Interviewer: The target is methylglyoxal synthase from Clostridioides difficile: MNIALVAHDQMKNTMVGFCIGYESILKKYGLYATGTTGKRIMDETELNINRLASGPLGGDQQIGSLIVTQEIDLVIFLRDPLTSQAHETDIQALIRLCDVYHVPIATNLASAEIFIKALDRGELSWREVRKSKSQRI

The starting nanobody, numbered sequentially along its chain, is: EVQLVESGGGLVQPGGSLTLSCAASGSISSALLLAWYRQAPGKKRELVAGIFPGDFTLYMDSVKGRFTISRDNAKNSVYLQMNSLRAEDTAVYYCAALLDEGNSLRRYWGQGTLVTVSS

Here is the predicted structure of the unmutated complex.
Amino acid sequence: MNIALVAHDQMKNTMVGFCIGYESILKKYGLYATGTTGKRIMDETELNINRLASGPLGGDQQIGSLIVTQEIDLVIFLRDPLTSQAHETDIQALIRLCDVYHVPIATNLASAEIFIKALDRGELSWREVRKSKSQRI
Amino acid sequence: EVQLVESGGGLVQPGGSLTLSCAASGSISSALLLAWYRQAPGKKRELVAGIFPGDFTLYMDSVKGRFTISRDNAKNSVYLQMNSLRAEDTAVYYCAALLDEGNSLRRYWGQGTLVTVSS
């Protein structure tokens, strides 16, 4: 089970706080993050993060590729809904890929808390059955 | 700069209760995480309970249903109500606050308060 951790600039510190609080759960899983977010998390925790490129350098596209190949099982994407972002189109594409490939996505802290607790209870195990059915190229 | 001062630790018998308090010297209303950690002798420090923005709480499994974290922003204080205490709860308890101070993220710690659960 692998988790993608994505945060807009205004939400990066909130993501770090989330990872500090849920480190004992998160350490059980494979973790992916865009470059700056991944570094900030690892500076404050003992989590091992597969750091991708920064968002402007293609990090969102790297996460999208992992979603398409069923390498990502949960996306936590903390965004500031009150601020326009330069890569808004890329964000909508990521959400669409999660919809198409049935990857759970949390776009705020309240949803992320629910999903991480559900993951800890094994409630995402249906993804393994789905990945078996999708194991063709 | 924020200082955190814990109080309320002490000696208690198994099954007893304690309330820990943590007073902050500045505002904690916008904290990204308010937490209680504990460290038993010879063990690494571990998170016991936390409060996120929006007042979502988390607890380590061994204290769920027995411990309650809360805060009072008007008093700049964080509390840990500990009920049904057990010997394995014996540790130094630390209050922590993660604050976003403009361009820097700062984690503040108190000095710790000792809780001993012994018959």
């Amino acid at each position: 089970m692998n988790i993608a951790l994505v945060a807009h600039d205004q939400m990066k510190n909130t993501m770090v706080g989330f990872c500090i609080g849920y480190e004992s759960i998160l350490k059980k899983y494979g973790l992916y993050a865009t470059g700056t977010t991944g570094k900030r998390i690892m500076d404050e925790t003992e989590l091992n993060i597969n750091r991708l490129a920064s968002g402007p350098l293609g990090g969102d596209q790297q996460i999208g590729s992992l979603i398409v190949t069923q390498e990502i099982d949960l996306v936590i994407f903390l965004r500031d809904p009150l601020t326009s972002q330069a890569h808004e189109t890329d964000i909508q594409a990521l959400i669409r890929l999660c919809d198409v490939y049935h990857v759970p996505i949390a776009t705020n802290l309240a949803s992320a808390e629910i999903f991480i607790k559900a993951l800890d209870r094994g409630e995402l195990s249906w993804r393994e059955v789905r990945k078996s059915k999708s194991q063709r190229i | 700069e924020v200082q955190l001062v814990e109080s309320g630790g002490g000696l208690v018998q198994p099954g007893g209760s304690l309330t820990l308090s943590c007073a902050a010297s500045g505002s904690i209303s916008s904290a990204l995480l308010l937490a209680w950690y504990r460290q038993a002798p010879g063990k690494k420090r571990e998170l016991v309970a936390g409060i996120f923005p929006g007042d979502f709480t988390l607890y380590m499994d061994s204290v769920k249903g027995r411990f309650t974290i809360s805060r009072d922003n008007a008093k700049n204080s964080v509390y840990l109500q500990m009920n049904s205490l057990r010997a394995e709860d014996t540790a130094v308890y630390y209050c922590a606050a993660l604050l976003d101070e403009g361009n820097s993220l700062r984690r503040y710690w108190g000095q710790g308060t000792l809780v001993t659960v012994s018959s």

Designer: All structures and effects on binding here are computed predictions, not measurements.

Interviewer: What happens with the binder mutations Thr57 to Pro, Leu58 to Phe, Leu99 to Phe and Glu101 to Ser?

Designer: Predicted affinity decreases sharply. Originally, Thr57 in CDR2 makes a backbone hydrogen bond to target Lys117, and its neighbour Leu58 rests against target Gly21 and Tyr22; the two CDR3 residues have no steady contact. The mutant cannot be placed reliably, so the cause is unclear. The starting design stays the parent.

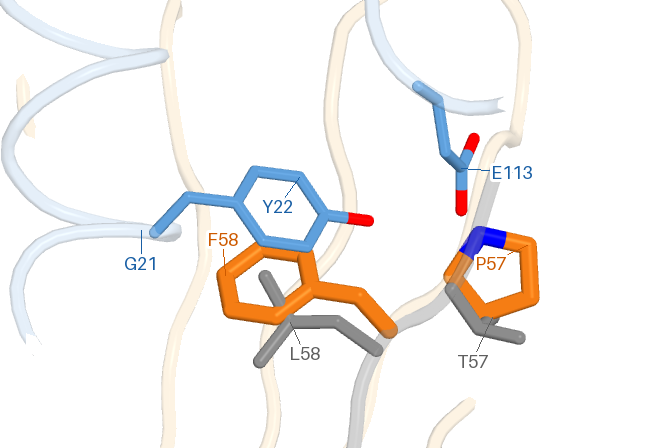
Leu58 to Phe and Thr57 to Pro, with old side chains gray, new ones orange, and target Gly21, Tyr22 and Glu113 blue. Throughout, dashed lines are the polar contacts of just the one model drawn; the text follows the consensus of the predictions, so the two can differ.

Interviewer: What about Leu98 to Asn and Leu105 to His, in CDR3?

Designer: Again predicted affinity decreases greatly. The leucines cover target Ile20, Asn13 and Val16. Polar replacements may suit this largely hydrophobic patch poorly, though there is no dependable pose to inspect.

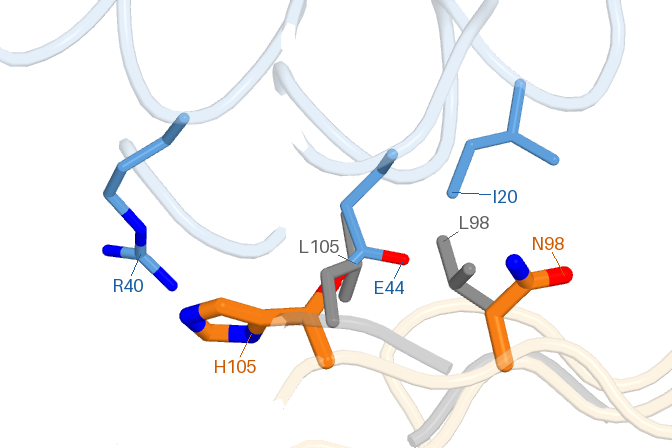
Leu105 to His and Leu98 to Asn near target Ile20, Arg40 and Glu44, with the old binder overlaid on the new pose.

Interviewer: And Thr57 to Leu, Leu58 to Phe and Arg107 to Lys?

Designer: A large decrease in predicted affinity follows. The parent's Arg107, in CDR3, lies against target Ile20 and holds target Glu44 by a salt bridge and a hydrogen bond. Lysine keeps the charge, but with the mutant's placement uncertain, no single mutation can be blamed.

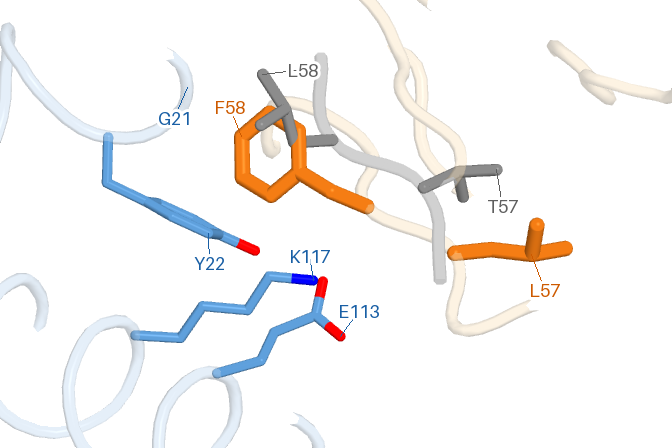
Leu58 to Phe and Thr57 to Leu beside target Gly21, Tyr22 and Lys117.

Interviewer: How do Leu32 to Asn and Asp100 to Thr fare?

Designer: Predicted affinity decreases. In CDR1, Asn32 keeps leucine's contact with target Asn13 but loses Thr14. In CDR3, Thr100 still hydrogen bonds to target Asn13 but no longer packs against it. The salt bridge to target Glu44 also goes, so several small losses may add up.

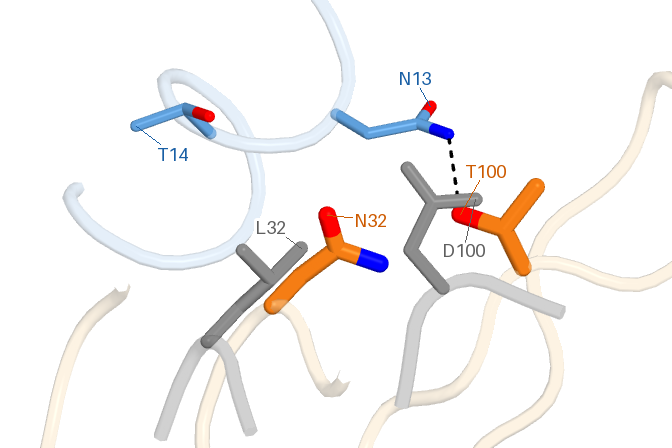
Leu32 to Asn and Asp100 to Thr with target Asn13 and Thr14.

Interviewer: What comes of Phe56 to Gly and Leu58 to Asn, in CDR2?

Designer: Predicted affinity increases greatly, and this becomes the parent. Phe56 lay against target Ala110 and Glu113, whereas glycine only grazes Glu113. Binder Asn58 stays against target Tyr22 and adds a hydrogen bond to the backbone of Gly21. Removing the ring may let the loop settle better, but the two mutations' effects cannot be separated.

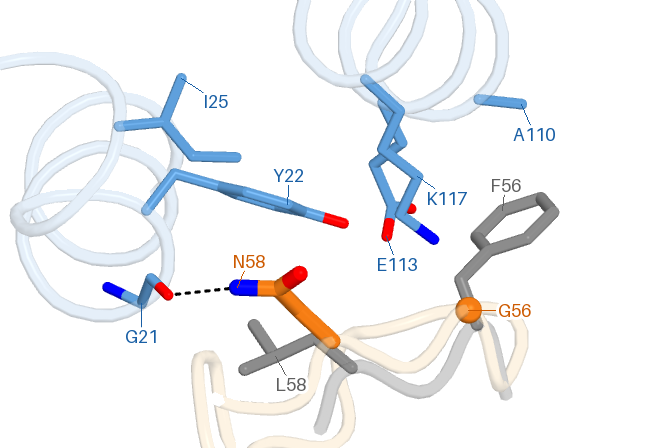
Leu58 to Asn and Phe56 to Gly among target Gly21, Tyr22, Ala110 and Glu113.

Interviewer: What about Leu32 to Ile and Asn103 to Asp?

Designer: Predicted affinity is essentially unchanged, so neither is kept. Ile32 remains hydrophobic and touches target Asn13, trading Thr14 for Gly17. Binder position 103, in CDR3, has no steady partner either way.

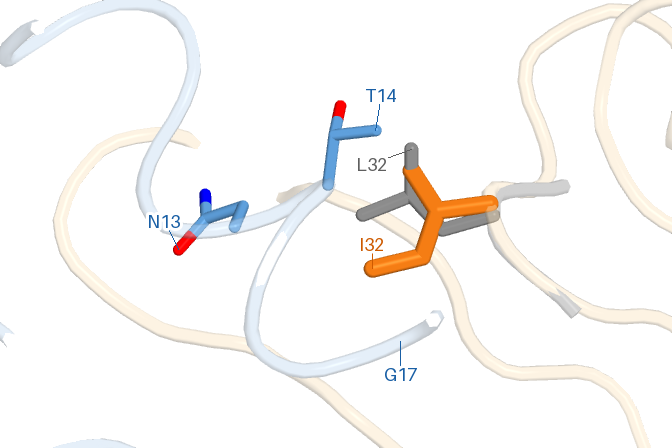
Leu32 to Ile beside target Asn13, Thr14 and Gly17.

Interviewer: And Gly54 to Thr with Asn103 to Asp?

Designer: Predicted affinity holds level, and the parent stays. Where glycine had no steady contact, Thr54 in CDR2 reaches target Leu109, Ala110 and Glu113, hydrogen bonding to the glutamate. Binder Asp103 remains unengaged. Binder Phe52 loses target Phe18, which may offset the new contacts.

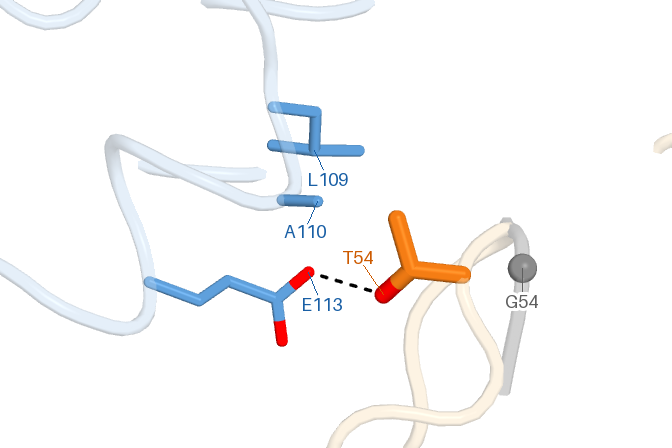
Gly54 to Thr with target Leu109, Ala110 and Glu113.

Interviewer: How about Pro53 to Asp, Asn58 to Val, Leu98 to Phe and Asp100 to Ser?

Designer: This round leaves predicted affinity about the same and is set aside. Asp53 in CDR2 only brushes target Leu109, where proline sat snugly. Val58 swaps the hydrogen bond to target Gly21 for packing. Phe98 still covers target Ile20, and Ser100 still bonds to target Asn13, so much of the chemistry is preserved.

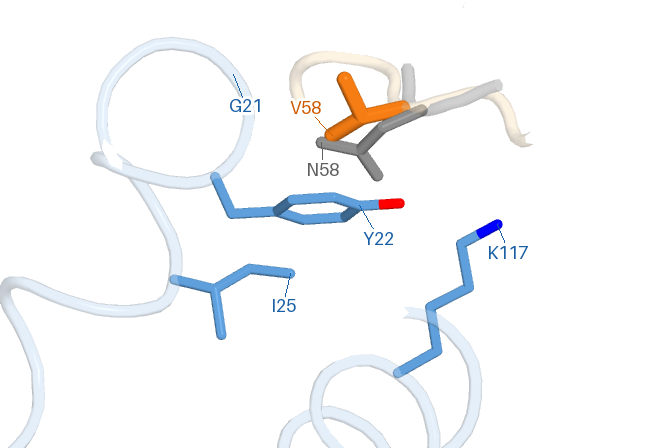
Asn58 to Val near target Gly21, Tyr22 and Ile25.

Interviewer: What do Asp100 to Ser and Asn103 to Asp do together?

Designer: Predicted affinity hardly moves, so the parent stands. Serine loses some packing but keeps the hydrogen bond to target Asn13, suggesting that bond needs no charge. Binder Asp103 only skims target Asn13 and Arg40.

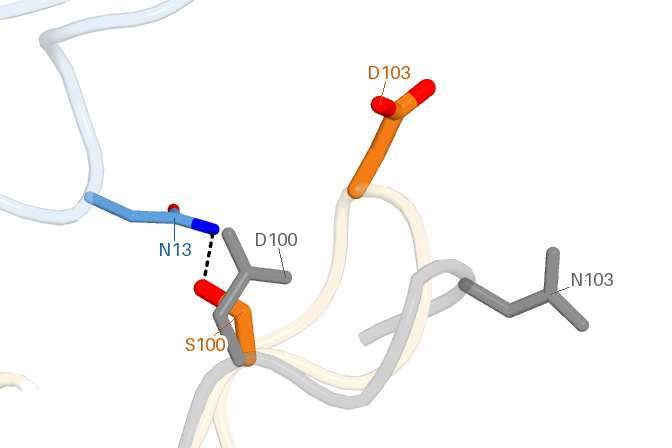
Asp100 to Ser and Asn103 to Asp with target Asn13.

Interviewer: And Asn58 to Val with Asp100 to Ser?

Designer: There is no real change in predicted affinity, or of parent. Val58 lies against target Gly21 and Tyr22 without asparagine's hydrogen bond, which therefore looks dispensable. Ser100 again preserves the bond to target Asn13.

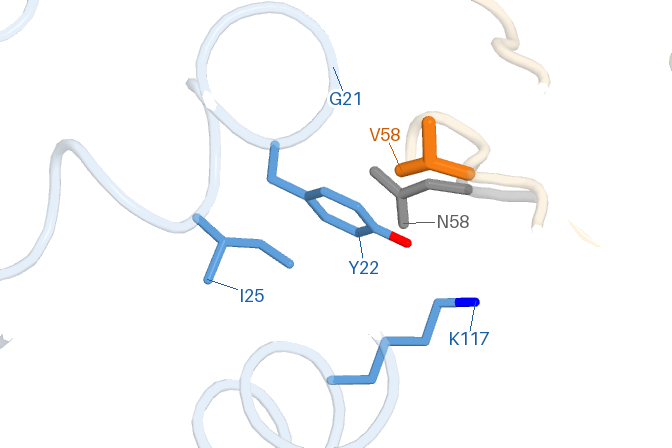
Asn58 to Val beside target Gly21, Tyr22 and Lys117.

Interviewer: What follows from Leu32 to Ile, Gly54 to Thr, Leu98 to Tyr and Asp100 to Ser?

Designer: Predicted affinity increases slightly, and all four carry forward. Ile32 keeps target Thr14 but loses Asn13. Thr54 gains target Leu109 and Ala110, plus a hydrogen bond to Glu113. Tyr98 and Ser100 maintain the contacts with target Ile20 and Asn13. The CDR3 backbone gains bonds to target Asn13 and Arg40, while binder Arg107 releases target Glu44. No one mutation earns the credit.

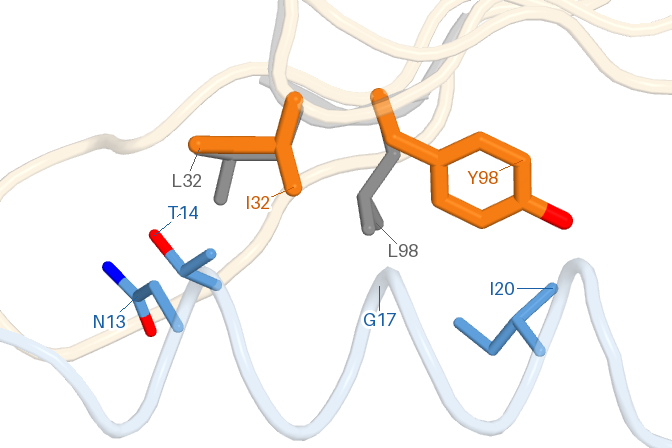
Leu32 to Ile and Leu98 to Tyr with target Asn13, Thr14 and Ile20.

Interviewer: What about Pro53 to Val, Asn58 to Leu and Asn103 to Leu?

Designer: A slight increase in predicted affinity makes this the parent. Val53 meets target Leu109 more lightly than proline did. Leu58 trades the hydrogen bond for its original packing against target Gly21 and Tyr22, hinting that Gly56 mattered more in the earlier large gain. Leu103 keeps the backbone bond to target Arg40, and binder Leu105 gains one to target Asn13.

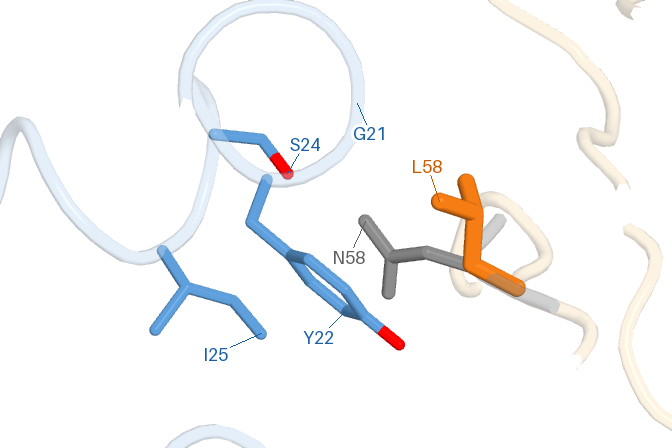
Asn58 to Leu near target Gly21, Tyr22, Ser24 and Ile25.

Interviewer: And Phe52 to Val, Thr57 to Gln, Tyr98 to Asp and Ser104 to Thr?

Designer: They decrease predicted affinity. In CDR2, the smaller Val52 retains target Leu109 and Glu113 but loses Phe18 and Tyr22. Charged Asp98 scarcely reaches target Ile20. Binder positions 57 and 104 keep their backbone bonds, so lost aromatic packing is the likelier cause.

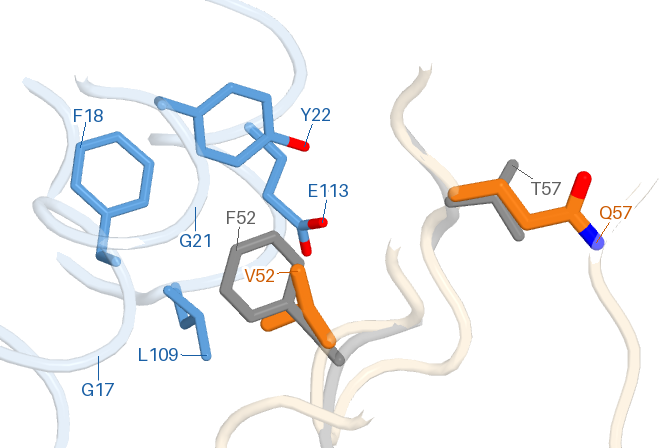
Phe52 to Val and Thr57 to Gln among target Phe18, Tyr22, Leu109 and Glu113.

Interviewer: How do Ile32 to Ser and Leu33 to Gln fare in CDR1?

Designer: Predicted affinity decreases steeply. In the parent, Ile32 contacts target Asn13 and Thr14, and Leu33 contacts target Ile20. No trustworthy pose emerges for the mutant, but making both polar plausibly removes needed hydrophobic surface.

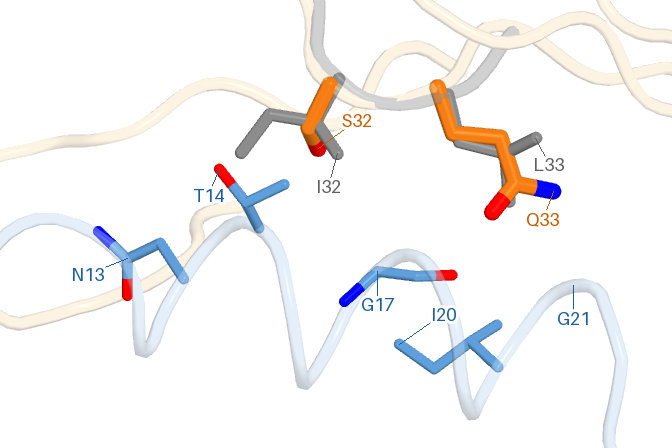
Leu33 to Gln and Ile32 to Ser with target Asn13, Thr14 and Ile20.

Interviewer: What about Val53 to Asp and Leu58 to Phe?

Designer: Predicted affinity decreases. Position 53 still brushes target Leu109, and 58 still meets target Gly21 and Tyr22. Binder Thr54 loses target Ala110, but the contacts offer little explanation.

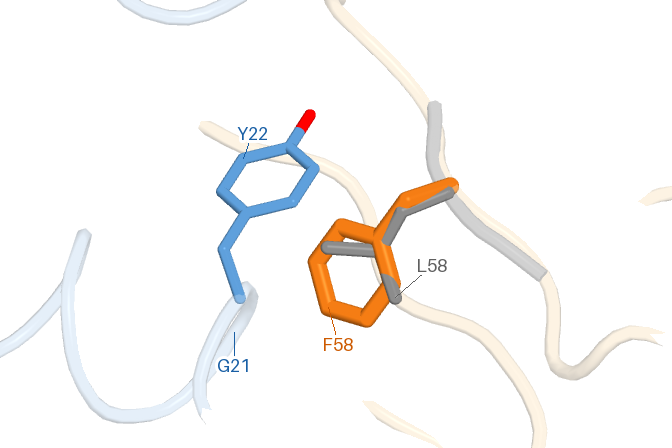
Leu58 to Phe beside target Gly21 and Tyr22.

Interviewer: And Gly56 to Tyr with Leu103 to Gln?

Designer: The result is a decrease in predicted affinity. Tyr56 lies against target Glu113, Ile114 and Lys117, far more contact than glycine made, yet binder Leu33 loses target Ile20. Gln103 keeps the backbone bond to target Arg40. As with the original phenylalanine, a ring at 56 may compromise the wider fit.

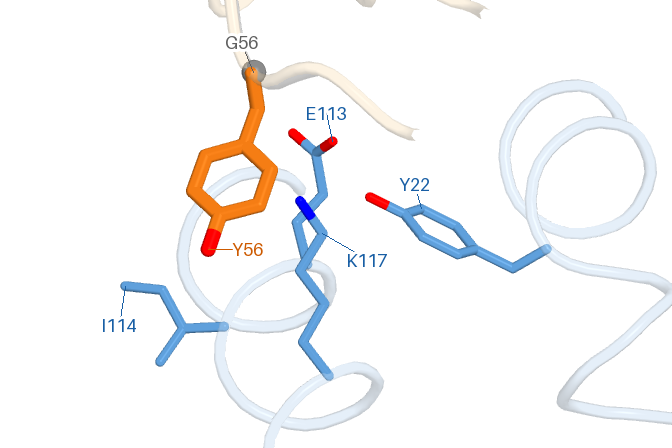
Gly56 to Tyr with target Glu113, Ile114 and Lys117.

Interviewer: What happens with Ile32 to Asn, Leu33 to Trp and Thr54 to Phe?

Designer: Predicted affinity decreases by a wide margin. Asn32 replaces packing against target Thr14 with a hydrogen bond, and Trp33 extends from target Ile20 to Gly21. Phe54 keeps target Leu109 but loses Ala110 and the Glu113 bond. Binder Thr57 also loses target Lys117, suggesting the bulky rings displace CDR2.

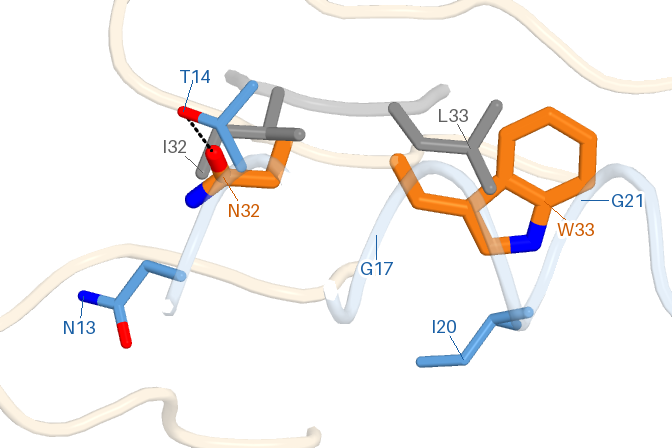
Ile32 to Asn and Leu33 to Trp near target Asn13, Thr14, Ile20 and Gly21.

Interviewer: How about Ser100 to Asn and Leu105 to Ser?

Designer: Predicted affinity stays about level, and neither is kept. Asn100 retains the bond to target Asn13 and adds packing. Ser105 gives up target Val16 and the backbone bond to Asn13 but hydrogen bonds to target Arg40, perhaps an even exchange.

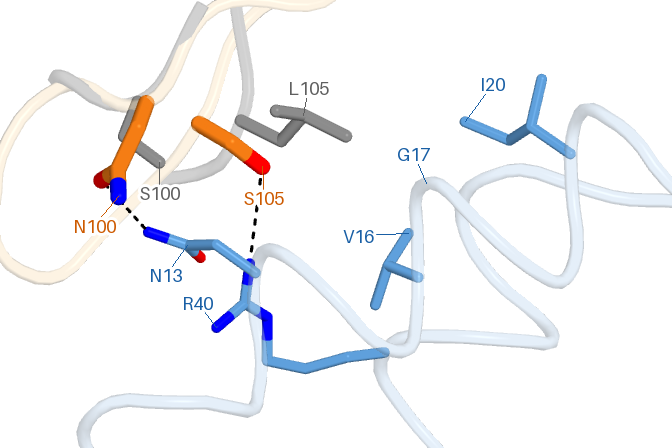
Leu105 to Ser and Ser100 to Asn with target Asn13, Val16 and Arg40.

Interviewer: Which design comes out best?

Designer: The parent from round twelve, with predicted affinity far above the start. It carries Leu32 to Ile, Pro53 to Val, Gly54 to Thr, Phe56 to Gly, Leu98 to Tyr, Asp100 to Ser and Asn103 to Leu: EVQLVESGGGLVQPGGSLTLSCAASGSISSAILLAWYRQAPGKKRELVAGIFVTDGTLYMDSVKGRFTISRDNAKNSVYLQMNSLRAEDTAVYYCAAYLSEGLSLRRYWGQGTLVTVSS

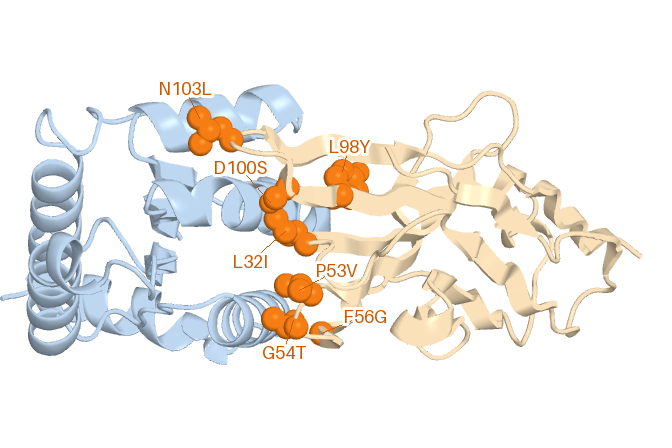
The final complex, with the target pale blue, the binder pale orange and side chains that differ from the start as orange spheres.

Interviewer: What does this target want from a binder?

Designer: The predictions favor hydrophobic cover along the target helix from Asn13 to Tyr22. On the binder, that means Ile or Leu at 32, Leu at 33, Phe at 52, and Leu, Phe or Tyr at 98. They also favor glycine at 56 and a moderately sized Leu, Val or Asn at 58. Thr54 fits beside target Glu113, though its own benefit is unproven.

For polar contacts, they favor a small hydrogen-bonding side chain at 100 facing target Asn13, and binder backbone bonds to target Asn13, Arg40 and Lys117.

They disfavor polar residues at binder positions 32 and 33, Asn or Asp at 98, shrinking 52, and aromatic rings at 33, 54, 56 or 58. Because every round combines mutations, each of these preferences is an inference.